The target is a cupin type-2 domain-containing protein from Verrucomicrobiota, possibly one domain of a longer chain.

Target sequence: MLALRAEACHRRPMSKPLRFVTPADAFKEEYKGRTNYWLCRPGVTEAKALQVCEATLPAGEGHAFHTHPELEEMIYVLKGEVEQWVEQEKRILKAGESAHIPAGIVHATFNSSSADATILAILSPGASRGPFMVDVSDQAPWKSLRGRG

The site consists mostly of loops and takes in target residues around His10–Leu18, Asp25–Phe27, Arg41–Val44, Gln51 and Gly126–Val134. The binder is a 68-residue helical minibinder.

Starting sequence: MIDLAKISFEQFLELMAKDPEIRAQFMEVAPNFKMLLENPGKYTPKQQEEEMRKAWEFFKYRMRRARQ

A model of the two together, with the target as the first chain:
């Protein structure tokens, strides 16, 4: 038997893009210790050039050094604080503060505090020709910047 | 009837290989996956799997919401 009976299942209905997004409507994902709510991106909304993610980082969690080869990003702190790296420069960003990361630039975000932090990650364009993200946390100099061995 | 939202990732990959309409639908909702398939030399095997699993979760999200 041809598994999955493809003839009967060819064109499945897909969700319509939303104009108004609640947390229940968003695309939720758990990613490397973060809880992400994609509030806007192609297929959640009618966005073509925007991707917007609200991410919650529990105390001690983070997103290790990586790059978005074809996407620029702004990180905006909604609640708490984060240790934000852009290349080898770091700052503690508090609620209301932000960082811009140009496409291809290595960055990382860590919650070094004792409480949850919530950020808004805004990326453009809406899609990549290559990988969305490249983890570089095991390469020099990134693997040693925070005293990790 | 197979519920595409309930099959395993491995079963989904098999279906994608065998059913061009389902593959086309997946590429509609996960355009980065199209680029992954068309540019394999730009990805390590680990990156390929990570991107494919994220795209699969997004595809399931799109299918689940359509049935609500």
């Amino acid at each position: 038997m041809l598994a999955l009976r493809a003839e009967a299942c060819h064109r499945r209905p897909m969700s319509k893009p939303l104009r108004f997004v609640t947390p229940a409507d968003a695309f939720k994902e758990e990613y490397k210790g973060r809880t992400n709510y994609w509030l806007c991106r192609p297929g959640v909304t009618e966005a073509k050039a925007l991707q917007v993610c609200e991410a919650t980082l529990p105390a001690g969690e983070g997103h290790a050094f990586h790059t978005h080869p074809e996407l620029e990003e702004m990180i905006y702190v909604l609640k708490g604080e984060v240790e934000q790296w852009v290349e080898q420069e770091k700052r503690i960003l508090k609620a209301g503060e932000s960082a811009h990361i140009p496409a291809g630039i290595v960055h990382a975000t860590f919650n070094s505090s004792s409480a949850d932090a919530t950020i808004l990650a805004i990326l453009s364009p809406g899609a990549s020709r290559g990988p969305f993200m490249v983890d570089v946390s095991d390469q020099a100099p990134w693997k040693s910047l925070r005293g990790r061995g | 009837m197979i519920d595409l939202a309930k099959i395993s990732f491995e079963q989904f990959l098999e279906l994608m290989a065998k059913d061009p309409e389902i593959r086309a639908q997946f590429m509609e909702v996960a355009p980065n996956f199209k680029m992954l398939l068309e540019n394999p030399g730009k990805y390590t095997p680990k990156q390929q799997e990570e991107e494919m699993r994220k795209a699969w979760e997004f595809f399931k999200y799109r299918m689940r919401r359509a049935r609500q």

All structures and binding outcomes here are computed rather than measured. Each variant is made from and compared with the reference, the best design so far.

## Variant 1: Y61A

Q: Binder Tyr61, in helix 4, lies against target Ala26, Phe27 and Val44 and hydrogen-bonds to the Asp25 backbone. Is binding better after Y61A?

A: No, it is predicted to be far worse. No reliable bound structure emerges, but alanine is probably too small to cover this hydrophobic patch.

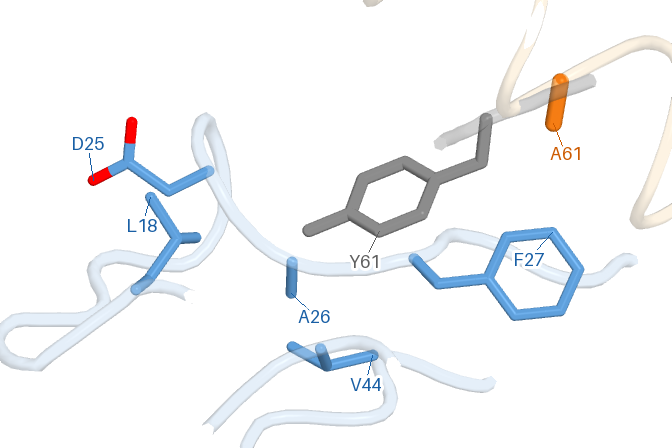
Y61A beside target Ala26, Phe27 and Val44, with the old side chain gray, the new one orange and target residues blue. Only one of the repeated predictions is pictured each time, with dashes for its possible hydrogen bonds; the text goes by what most predictions agree on, which may be fewer bonds.

## Variant 2: I2V, E50H, E51K

Q: Binder loop residue Ile2 touches target Leu4 and Arg12. In helix 4, Glu50 hydrogen-bonds to target Tyr31, and Glu51 to the target's Phe132 backbone. If built, would the I2V, E50H, E51K variant beat the reference?

A: Probably not; it is expected to fall far short. Its placement is uncertain, so contacts cannot explain the loss.

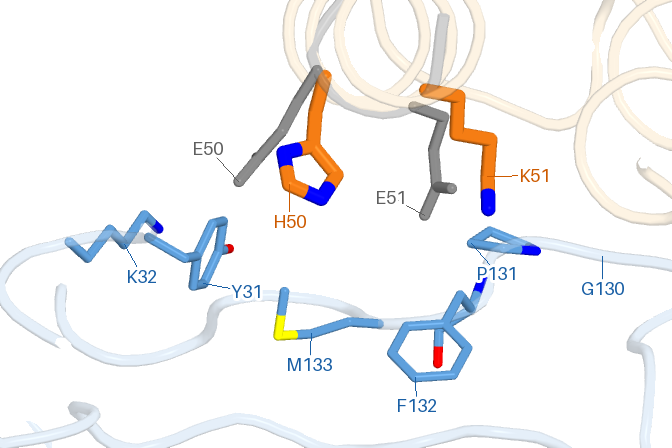
E51K and E50H, overlaid on the reference pose, near target Tyr31 and Phe132.

## Variant 3: Y61E

Q: Y61E replaces the binder ring that covers target Ala26, Phe27 and Val44. How does the variant's affinity compare?

A: Its predicted affinity falls far below the reference's, with no dependable binding position. A carboxylate probably suits this nonpolar patch poorly, especially near target Asp25.

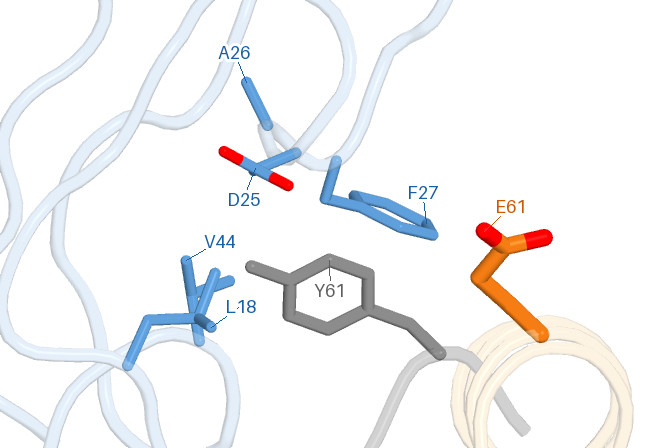
Y61E near target Asp25, Phe27 and Val44.

## Variant 4: D3E, Y61M, A66F

Q: Binder loop residue Asp3 grazes target Arg12, Tyr61 covers the target's Phe27 patch, and Ala66 in helix 4 meets target Pro13–Ser15. How do D3E, Y61M and A66F look for binding?

A: Poor; modelled binding deteriorates. Of the tyrosine's partners, Met61 keeps only Phe27, and neither Glu3 nor Phe66 makes lasting contact. Reduced coverage of the patch may contribute, though no mutation is isolated.

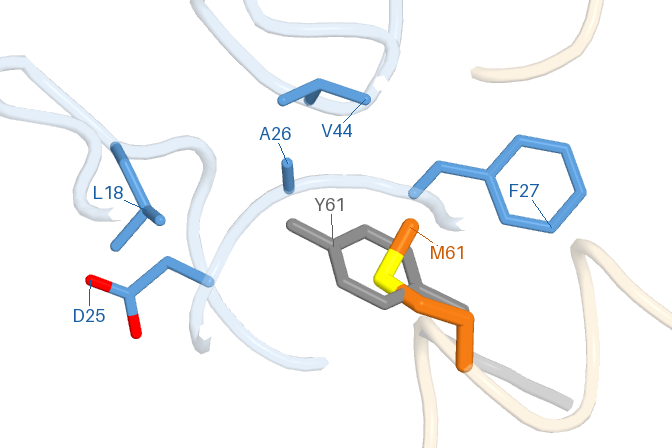
Y61M beside target Ala26, Phe27 and Val44.

## Variant 5: Y61F

Q: Binder Tyr61 combines ring packing with a hydrogen bond to the target's Asp25 backbone. Is Y61F neutral for binding?

A: No, it is predicted to be beneficial, and this variant becomes the reference. Phe61 loses the bond but still covers target Ala26, Phe27 and Val44, suggesting that the ring matters most. Contacts with target Arg12 also disappear elsewhere, and the gain has no obvious explanation.

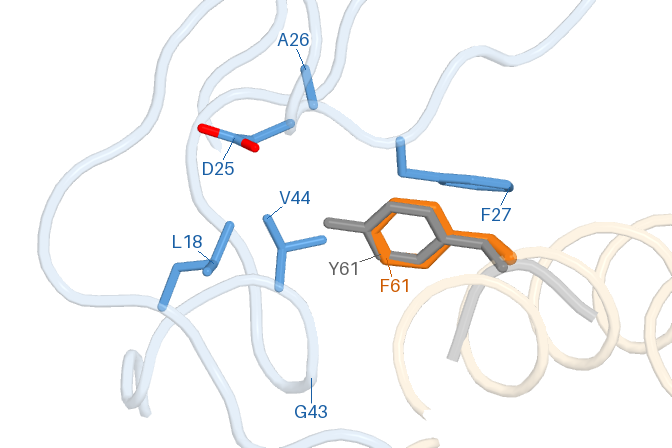
Y61F among target Asp25, Ala26, Phe27 and Val44.

## Variant 6: R65Y

Q: Binder Arg65, in helix 4, rests on target Leu18. Does the R65Y variant hold the target as well as before?

A: Yes, about as well in the prediction, so the reference stays. Tyr65 keeps that contact and hydrogen-bonds to the target's Asp25 backbone, suggesting that positive charge is dispensable here.

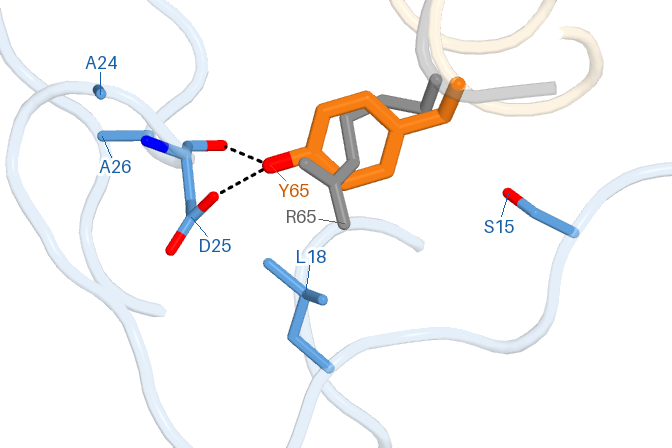
R65Y near target Leu18 and Asp25.

## Variant 7: M1Y, V29L, K54N

Q: The binder's terminal Met1 touches target Arg5. Val29 in helix 2 brushes target Pro42 and Gly43, and Lys54 in helix 4 skims target Glu29, Phe132 and Met133. Is binding better after M1Y, V29L and K54N?

A: No, computed binding is essentially unchanged, and none is kept. Tyr1 still meets target Arg5, Leu29 reaches target Met14 and Gly43, and Asn54 hydrogen-bonds to target Glu29. Their effects may be small or may cancel.

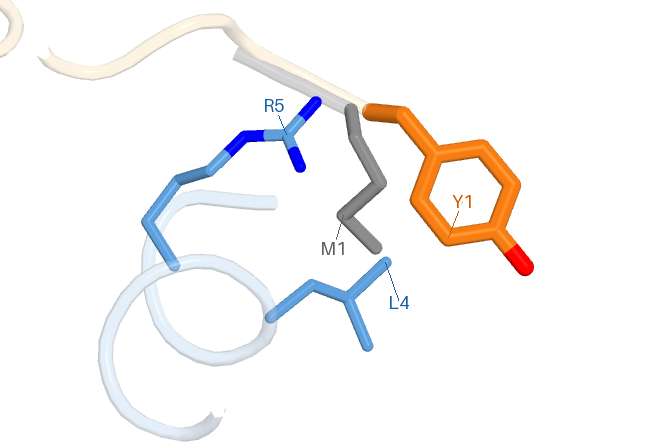
M1Y beside target Leu4 and Arg5.

## Variant 8: F58L

Q: Binder Phe58, in helix 4, sits against target Phe27, Gly43 and Val44. Would an F58L variant outdo the reference?

A: Probably not; they are predicted to be even, and Phe58 stays. Leu58 loses target Val44 but retains Phe27 and Gly43, while binder Val29 gains a backbone hydrogen bond to that glycine. A smaller hydrophobic group apparently suffices.

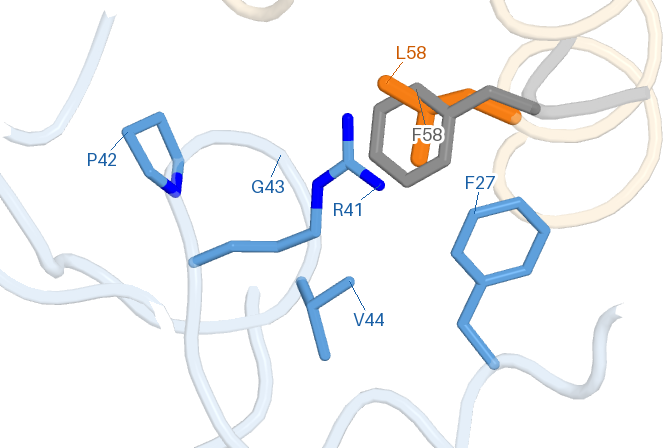
F58L beside target Phe27, Gly43 and Val44.

## Variant 9: R62Q

Q: Binder Arg62, in helix 4, contacts target Met14 and hydrogen-bonds with Ser15 and Gly43. How does the R62Q variant compare in affinity?

A: It outperforms the reference in the prediction and replaces it. Gln62 keeps these partners, its side chain bonding to both the backbone and the hydroxyl of Ser15. Binder Gln25 also gains contact with target Met14. The shorter, neutral amide may fit these loops more neatly.

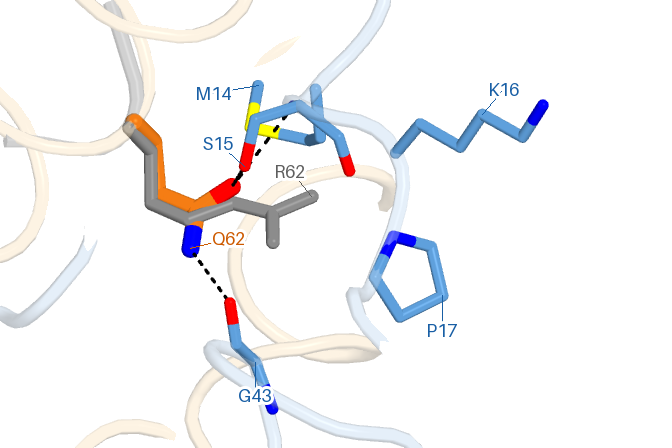
R62Q among target Met14, Ser15 and Gly43.

## Variant 10: D19F, Q62Y, R65Y

Q: Binder loop residue Asp19 has no regular partner, Gln62 bonds to target Ser15 and Gly43, and Arg65 touches target Ser15 and Leu18 and forms a salt bridge with Asp25. How do D19F, Q62Y and R65Y look?

A: Very poor; predicted binding drops sharply, and the binder shifts. Phe19 reaches target Leu4, Tyr65 meets target Ala24 and Asp25, and Tyr62 lies on target Met14 and Ser15 without glutamine's hydrogen bonds. Since R65Y alone is tolerated in variant 6, those missing bonds are a plausible, unproven cause.

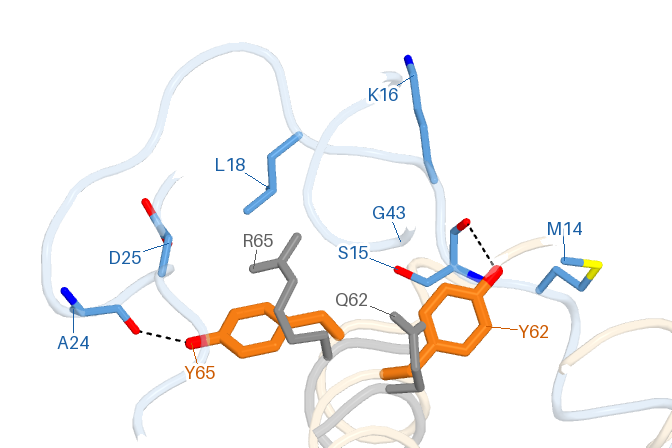
R65Y and Q62Y near target Met14, Ser15 and Asp25.

## Variant 11: K42Y

Q: Binder loop residue Lys42 hydrogen-bonds to the target's Arg129 backbone. Is K42Y a neutral change?

A: No, it is computed to be detrimental. Tyr42 rests on target Gly130, but despite new bonds elsewhere, binder Tyr43, Gln47 and Glu51 lose contacts along target Gly130–Phe132. The ring may disturb the fit against this loop.

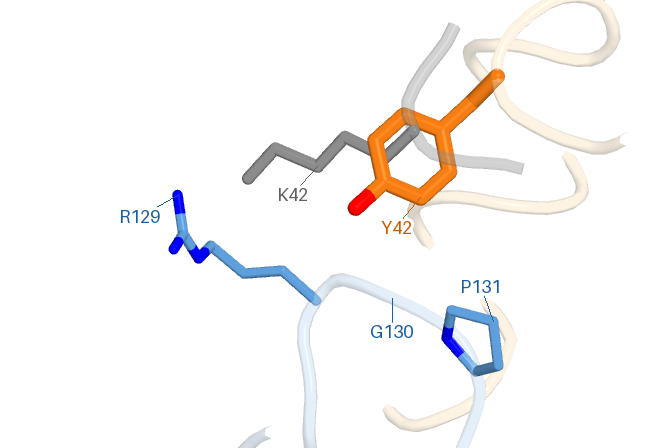
K42Y beside target Arg129, Gly130 and Pro131.

## Variant 12: Q11E, D19E, F59P

Q: Binder Gln11 (helix 1) and Asp19 lack stable target contacts, and Phe59 (helix 4) only grazes target Met14. Does the Q11E, D19E, F59P variant hold on as well as before?

A: No, its predicted hold is far weaker, with no trustworthy pose. Proline may disrupt helix 4, although its effect is not tested separately.

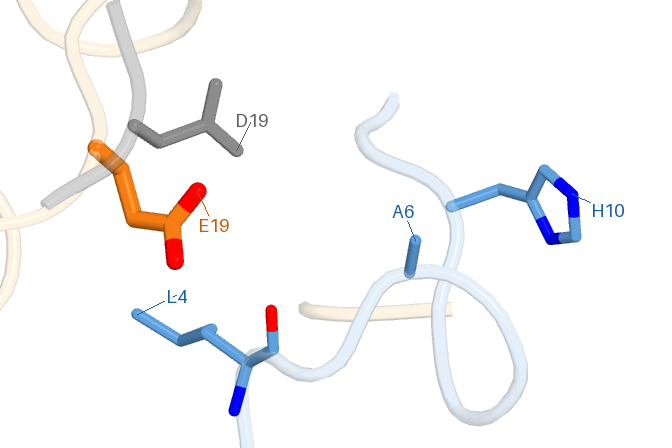
D19E near target Leu4, Ala6 and His10.

## Variant 13: M35Q, K42L, F61Y

Q: Binder Met35 (helix 3) and Lys42 both contact target Arg129, while Phe61 covers the target's Phe27 patch. Is binding better after M35Q, K42L and F61Y?

A: Yes, it is predicted to be better, and all three enter the reference. Gln35 still meets target Arg129, Leu42 lies along Arg129 and Gly130, and Tyr61 regains the bond to target Asp25. Leucine may suit that loop, but no mutation can be credited alone, particularly as variant 5 favors phenylalanine at 61.

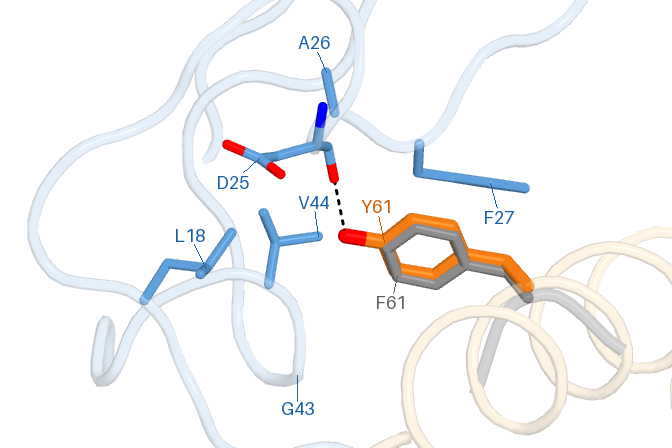
F61Y among target Asp25, Ala26, Phe27 and Val44.

## Variant 14: F58L

Q: In this reference, binder Phe58 touches target Phe27, Arg41, Gly43 and Val44. Would F58L come out ahead here?

A: Probably not; modelled binding is about level, so Phe58 remains. Leu58 keeps target Phe27 and Arg41, and binder Val29 again bonds to target Gly43, perhaps offsetting the lost packing.

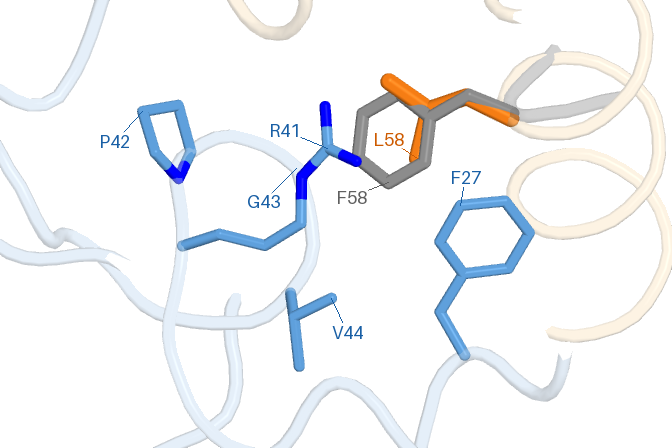
F58L near target Phe27, Arg41 and Gly43.

## Variant 15: D19L, N32W, Y61Q

Q: Binder Asp19 has no consistent partner, Asn32 (helix 3) bonds to the target's Ser128 backbone, and Tyr61 spans target Asp25–Phe27 and Val44. How does affinity compare after D19L, N32W and Y61Q?

A: It is predicted to fall far short. Leu19 reaches target Leu4 and Arg5, but Trp32 hardly engages. Gln61 contacts target Ala26 and Phe27, yet both it and binder Phe58 lose target Val44. Removing the ring is a likely contributor, though the other mutations may share the blame.

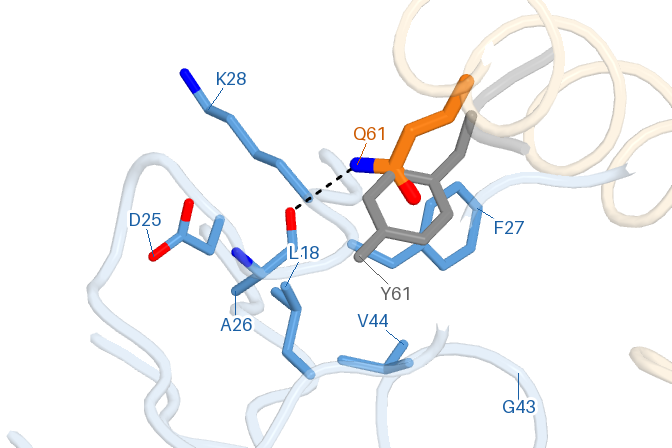
Y61Q beside target Ala26, Phe27 and Val44.

## Variant 16: R65K

Q: Binder Arg65 now leans on target Ser15 and Leu18 and hydrogen-bonds to Ser15 and the Lys16 backbone. How does R65K look?

A: Unremarkable, with predicted binding about the same, so Arg65 stays. Lys65 instead forms a salt bridge with target Asp25, apparently an even trade.

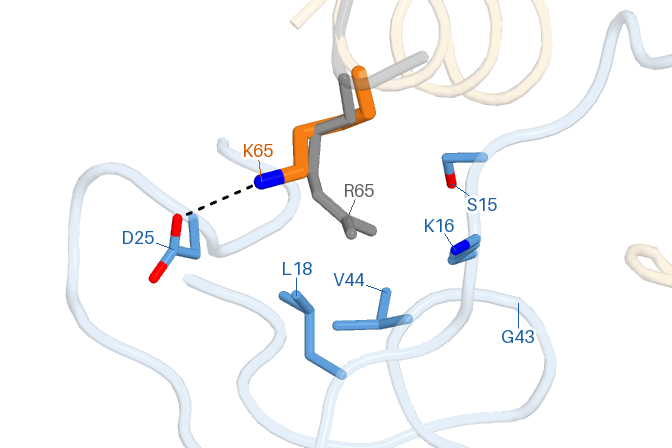
R65K near target Ser15, Leu18 and Asp25.

## What this target wants

The best design is variant 13, which differs from the start by M35Q, K42L and R62Q and is predicted to bind far better.

Final sequence: MIDLAKISFEQFLELMAKDPEIRAQFMEVAPNFKQLLENPGLYTPKQQEEEMRKAWEFFKYQMRRARQ

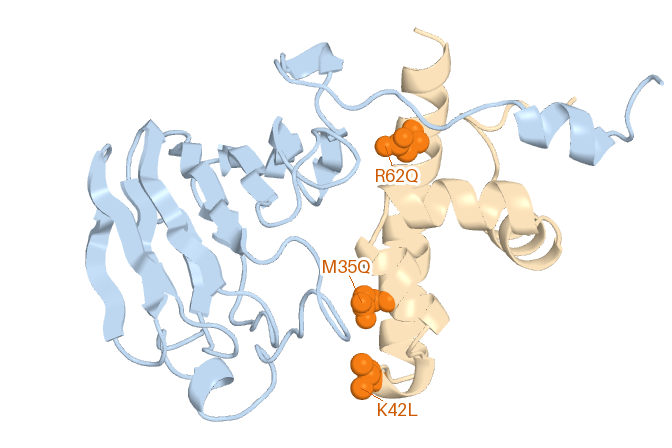
The final complex, with the target pale blue, the binder pale orange and side chains that differ from the start as orange spheres.

The predictions favor an interface built around binder helix 4. Position 61 calls for phenylalanine or tyrosine over target Ala26, Phe27 and Val44, supported by a hydrophobic residue at 58, where phenylalanine and leucine both serve. At 62, glutamine is favored for bonding to target Ser15 and Gly43. Position 65 accepts arginine, lysine or tyrosine.

Along target Arg129–Phe132, the favored design pairs binder Gln35 and Leu42 with backbone-directed hydrogen bonds from Tyr43 and Glu51.

The predictions argue against alanine or glutamate at binder position 61 and tyrosine at 42. Methionine or glutamine at 61, tyrosine at 62, lysine at 51 and proline within helix 4 also look risky, though that evidence comes only from combined mutations.